Minibinder variants against Drosophila RPAC2

The target is DNA-directed RNA polymerases I and III subunit RPAC2, from Drosophila melanogaster.

Target sequence: MGALAELAGDEKNGEGSRTFVFTNEGHTLGNALKTIIARYPEVDFCGYTIPHPTEQKLHFRIQSRRDRAIDILKRGLEDLEGLCDHTIVTFEKEMAEFNAMKVEN

Starting binder sequence: SERQQQAQLLIQILEVIGKNKNSKQFKRLKRIFKKGAKQFGFDKENGIDVDKLSDDEMLEKMKKLILVLLN

Modelled complex:
Amino acid sequence: MGALAELAGDEKNGEGSRTFVFTNEGHTLGNALKTIIARYPEVDFCGYTIPHPTEQKLHFRIQSRRDRAIDILKRGLEDLEGLCDHTIVTFEKEMAEFNAMKVEN
Amino acid sequence: SERQQQAQLLIQILEVIGKNKNSKQFKRLKRIFKKGAKQFGFDKENGIDVDKLSDDEMLEKMKKLILVLLN
Repeated sequence: MGALAELAGDEKNGEGSRTFVFTNEGHTLGNALKTIIARYPEVDFCGYTIPHPTEQKLHFRIQSRRDRAIDILKRGLEDLEGLCDHTIVTFEKEMAEFNAMKVEN
Repeated sequence: SERQQQAQLLIQILEVIGKNKNSKQFKRLKRIFKKGAKQFGFDKENGIDVDKLSDDEMLEKMKKLILVLLN
């Protein structure tokens, strides 16, 4: 994961609305994190842009009336890590079940 | 459908894991795939040598397998 920063001047909009900048990230992280965070009930808006595709910077926006955007982002990143671990376990399970069916046939 | 949504999410997360080829997560995933493929002659039947696949080729085969298994 690349470096993380907040856009300057965003402080005036309250803690529930922030745009975060990830360096060396693109659509892969943007889509995965948006999928996770957009489902949270406290999130009013979640989206991302890549303003300059050649610079590999991801601008990730979170808006919430109930919670701090930074806390929502931290939860989303923790949930993404957990999903990575779960995916490995699921893949192992599906491989084992596929190979068991193949032997049976 | 729920199975299609699950498959799409798993593929999306596999891409996240695959962005860092040196991670413990990706190395574990490779070991699981190689073991399964060799254990049941998977590579012999398809003419594929899993020990000669690049990391990107291996990731693509993992994604295709998820589509077959869940869709």

All structures and outcomes here are computational predictions about the binding interface, not measurements.

R28W, in helix 2 of the starting binder, is predicted to be severely damaging. The arginine lies against target I88 and forms a salt bridge with target E92, whereas the tryptophan variant cannot be placed reliably on the target. A rigid, uncharged ring probably fits poorly beside this acidic stretch of helix, though bulk and lost charge cannot be told apart as causes. The start remains the running best.

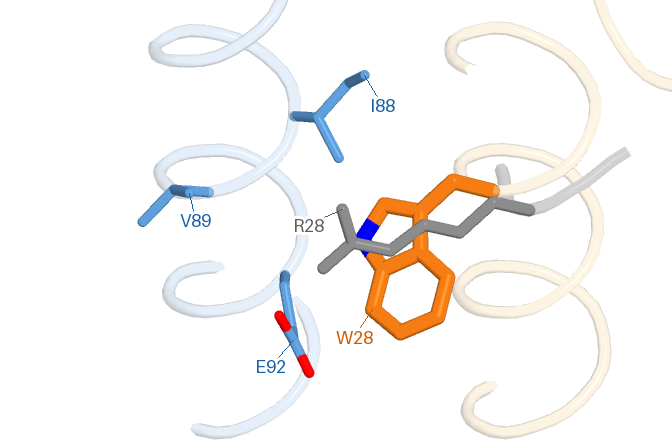
R28W near target I88, V89 and E92, with the old side chain in gray, the new one in orange and target residues in blue. Dashes in these pictures mark polar contacts in a single prediction; the text follows the consensus of the predictions, so the two can differ.

Q25R and F33A together are predicted to be neutral. In binder helix 2, Q25 hydrogen bonds to target E81 and D85; arginine instead makes a salt bridge with D85, keeps the contact with I88 and reaches C84. The alanine at binder position 33 still touches target F91. Elsewhere, binder L10 loses target T90, and binder Q12 loses target N31 and A32. Gains and losses may cancel, and neither change is kept.

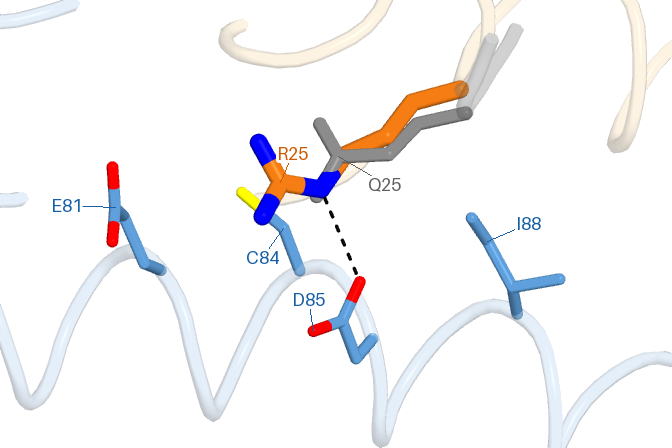
Q25R beside target E81, C84, D85 and I88.

Pairing Q25H with F40N is predicted to be harmless, with no gain over the running best. Histidine preserves the hydrogen bonds to target E81 and D85 and adds a contact with C84, while asparagine meets target N99 as the phenylalanine does. Binder R28 switches its salt bridge from target E92 to D85. The acidic patch seems to accept several hydrogen bond donors. The starting residues stay.

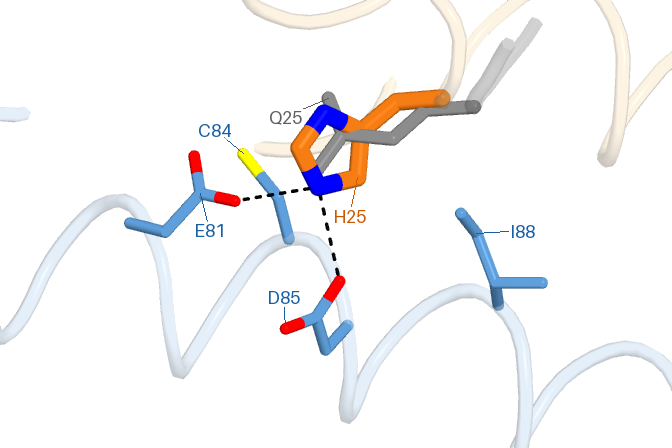
Q25H with target E81, C84, D85 and I88.

The variant carrying I13W and K19S, both in binder helix 1, is predicted to be deleterious and is set aside. Originally I13 nestles against target L83, C84 and T87, and K19 rests on target T28. No dependable binding arrangement emerges after the changes. Tryptophan may be too large for the isoleucine's site, but the shorter side chain at position 19 could also contribute.

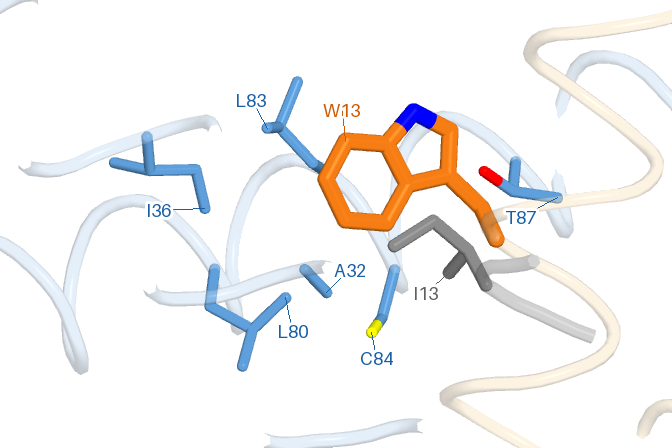
I13W among target A32, I36, L80, L83, C84 and T87.

Q12R combined with Q25H is predicted to be harmful. In the running best, binder Q12 hydrogen bonds to the backbone of target N31 and touches A32; the variant's position on the target is uncertain. Since Q25H is tolerated alongside F40N, suspicion falls on the longer, charged arginine, although it is not tested alone. Both changes are dropped.

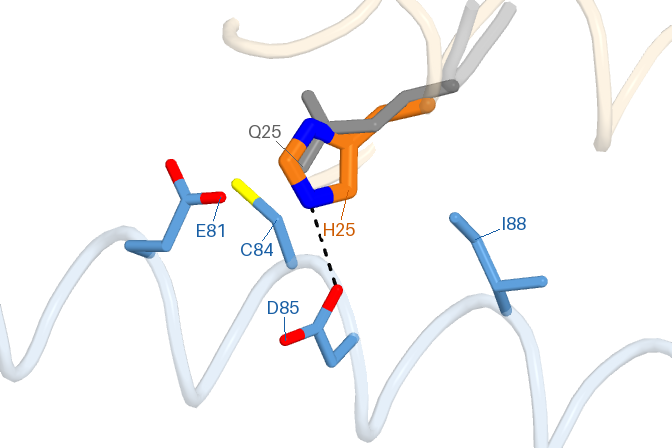
Q25H and the surrounding target residues E81, C84, D85 and I88.

On its own, I66K in binder helix 4 is predicted to be damaging. I66 belongs to a hydrophobic cluster around target F91, and with lysine there the complex has no well-defined structure. The likely cost is putting a charge into a nonpolar environment. The running best keeps its isoleucine.

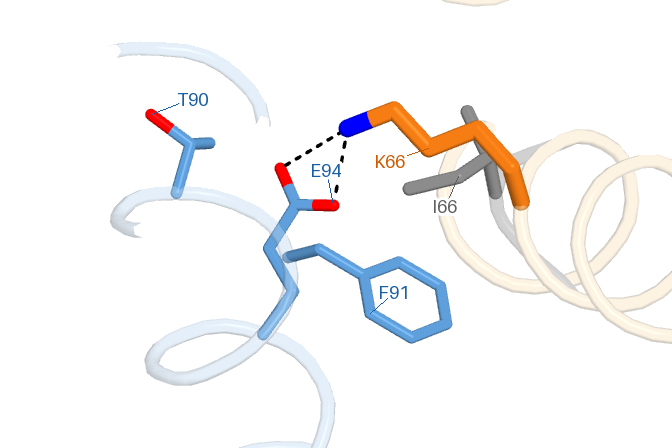
I66K next to target T90, F91 and E94.

A variant with L10S and L69Y is predicted to be tolerated, about level with the running best. Serine gives up the leucine's contacts with target T87 and T90, and tyrosine keeps target F98 but loses E94. Binder Q12 and L14 also lose contacts, while binder V16 gains target C84 and binder Q39 hydrogen bonds to target N99. These gains may offset the losses. Neither change is carried forward.

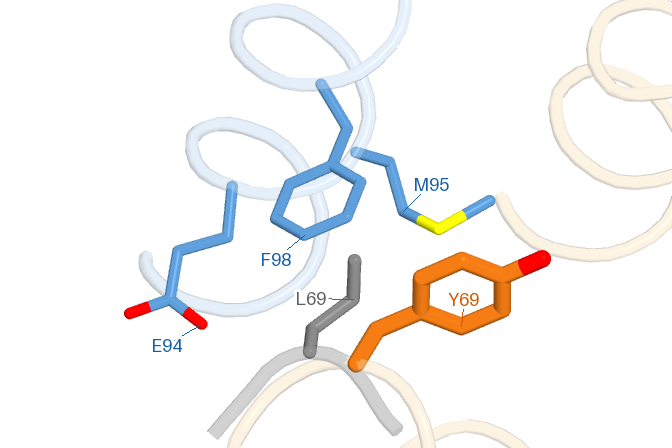
L69Y alongside target E94, M95 and F98.

Q25H with I32R is predicted to be highly deleterious. Binder I32 sits against target F91 and E92, and the variant yields no trustworthy model of the complex. Arginine might seem a good partner for E92, but it would also bring charge to the hydrophobic cluster around F91. That is the more plausible cause, given that Q25H can be harmless in another pairing. The start is still the running best.

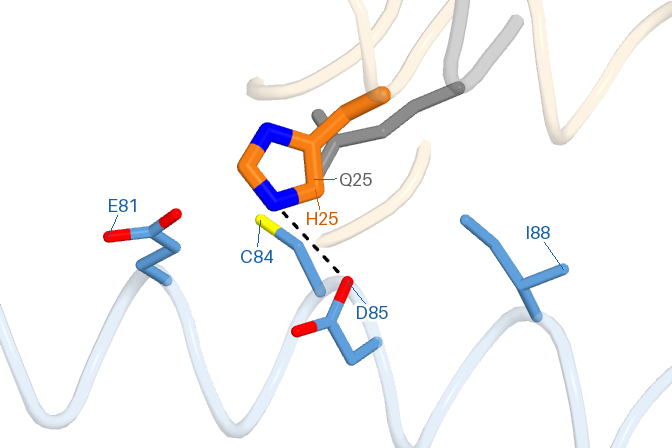
Q25H shown against target E81, C84, D85 and I88.

Making I13W and V16F together is predicted to be very harmful, and the pair is discarded. The original side chains meet target L83, C84 and T87 from position 13 and target T28 from position 16. With large rings a helical turn apart, the binder has no reliable placement, which suggests crowding. Both variants containing I13W fare poorly, but neither isolates it.

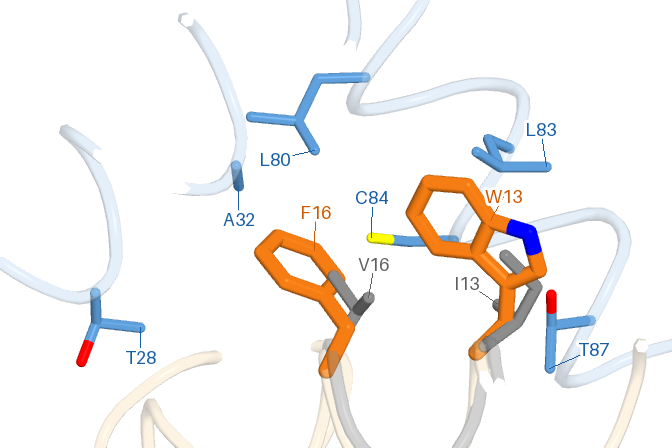
V16F and I13W, with the old binder laid onto the new pose, near target T28, A32, L80, L83, C84 and T87.

The single change F40Y is predicted to be slightly damaging. Either ring touches target N99, so the local contact does not explain the result. Binder F42 and E45 gain some packing, but binder Q12 loses target N31 and A32, and binder R28 loses its salt bridge to target E92. The small cost may come from these wider shifts. The change is not kept.

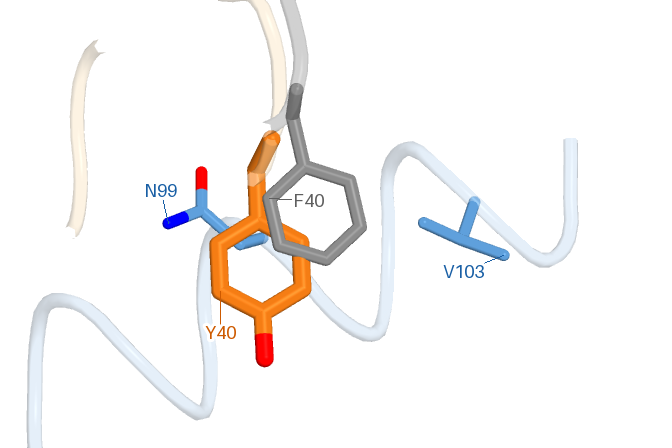
F40Y near target N99 and V103.

In binder helix 3, F42Y is predicted to be neutral. The phenylalanine lies on target F98, while the more polar tyrosine makes no consistent target contact, and binder L65 loses target F91. In possible compensation, binder V16 reaches target C84, and binder Q39 and the backbone of F40 hydrogen bond to target N99. The contact from position 42 appears dispensable, and the running best is unchanged.

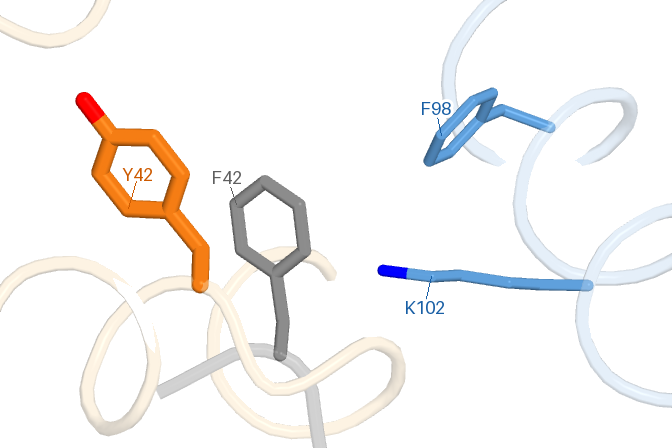
F42Y with target F98 and K102.

L10M together with K19L is predicted to be strongly beneficial. Methionine keeps the contacts with target T87 and T90 and extends to F91, plausibly because its unbranched, flexible chain reaches farther. Leucine at binder position 19 keeps target T28 and adds target L29, a nonpolar neighbor that should suit it better than it suits lysine. Binder V16 and L69 gain target C84 and F91 respectively, and binder Q39 hydrogen bonds to target N99. The binder loses the Q12 hydrogen bond to target N31, the E45 salt bridge to target K102 and most of L14's contact with target T87. Broader hydrophobic packing seems to outweigh these losses, though the credit cannot be divided between the changes. This variant becomes the running best.

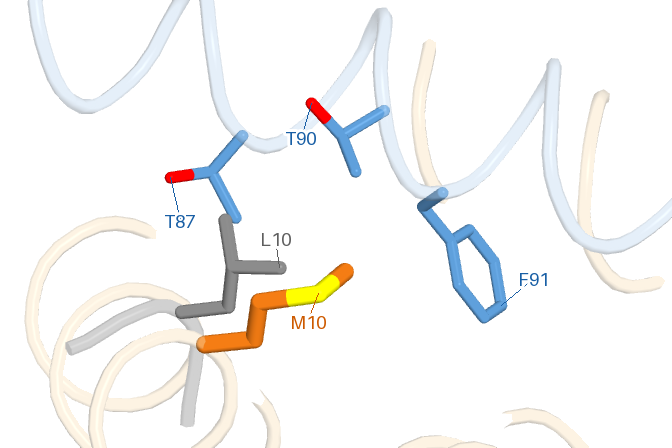
L10M beside target T87, T90 and F91.

Added to that design, L14F is predicted to be slightly helpful. The leucine only grazes target T87, whereas phenylalanine rests against both T87 and F91. The larger ring probably fills spare room and gives F91 an aromatic partner. Binder M62 loses its own contact with F91, which may limit the gain. L14F joins M10 and L19 in the running best.

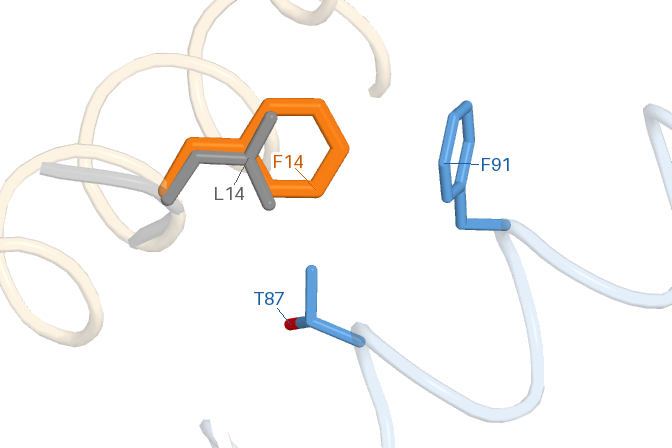
L14F next to target T87 and F91.

I32V and F40I, both in binder helix 2, are predicted to be slightly advantageous as a pair. The smaller valine keeps target E92 and touches I88 in place of F91. In the running best, binder F40 contacts target M95, F98 and N99 and makes a backbone hydrogen bond to target K102; isoleucine retains all but M95. Target I88 gains binder L29 and loses binder Q25, and binder M62 returns to target F91. Smaller nonpolar side chains may let the helices settle a little better, but neither change is tested alone. Both are kept.

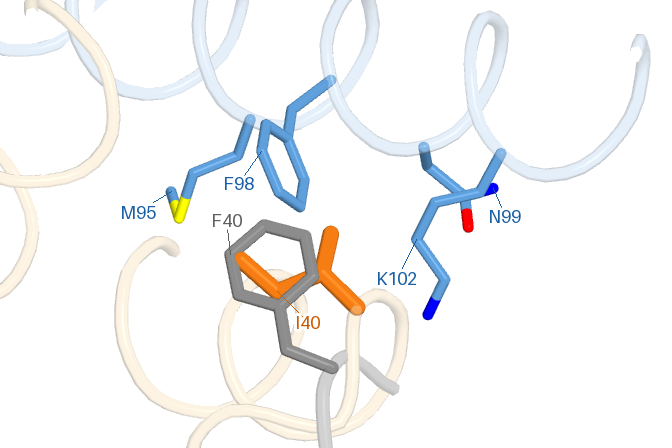
F40I among target M95, F98, N99 and K102.

The best design overall carries L10M, L14F, K19L, I32V and F40I, a combination predicted to be highly advantageous relative to the start.

Final binder sequence: SERQQQAQLMIQIFEVIGLNKNSKQFKRLKRVFKKGAKQIGFDKENGIDVDKLSDDEMLEKMKKLILVLLN

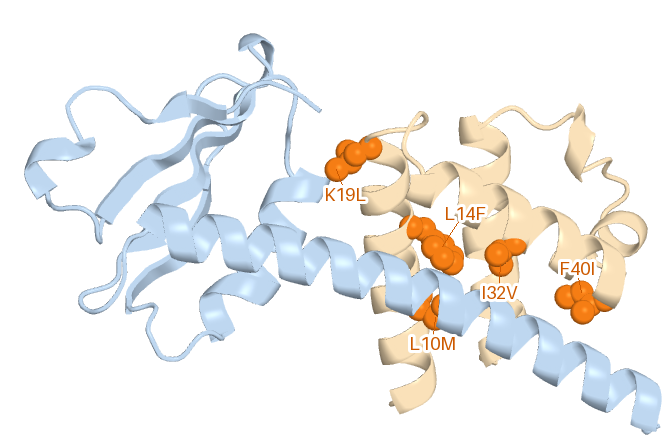
The whole final complex, with the target in pale blue, the binder in pale orange and the side chains that differ from the start as orange spheres.

Against this target, the predictions favor a broad hydrophobic face centered on target F91, which is surrounded by binder M10, F14, L29, F33, M62, L65, I66 and L69. They favor a long, flexible nonpolar side chain at binder position 10 together with leucine at 19, facing target T28 and L29, and slightly prefer an aromatic ring at 14. Compact aliphatic residues at binder positions 13, 16, 17 and 32 suit the target helix from L80 to E92. Position 25 accepts several hydrogen bond donors toward target E81 and D85, and arginine is much preferred to tryptophan at 28, even though its salt bridge is absent from the final design. Binder positions 33, 40, 42 and 69 appear more forgiving.

The predictions disfavor charge beside target F91, as at binder position 66 and probably 32. They also argue against a bulky ring at 28 and, less certainly, against large rings at 13 and 16 or arginine at 12. Outlying polar contacts, such as those of binder Q12 and E45, appear expendable when hydrophobic packing improves.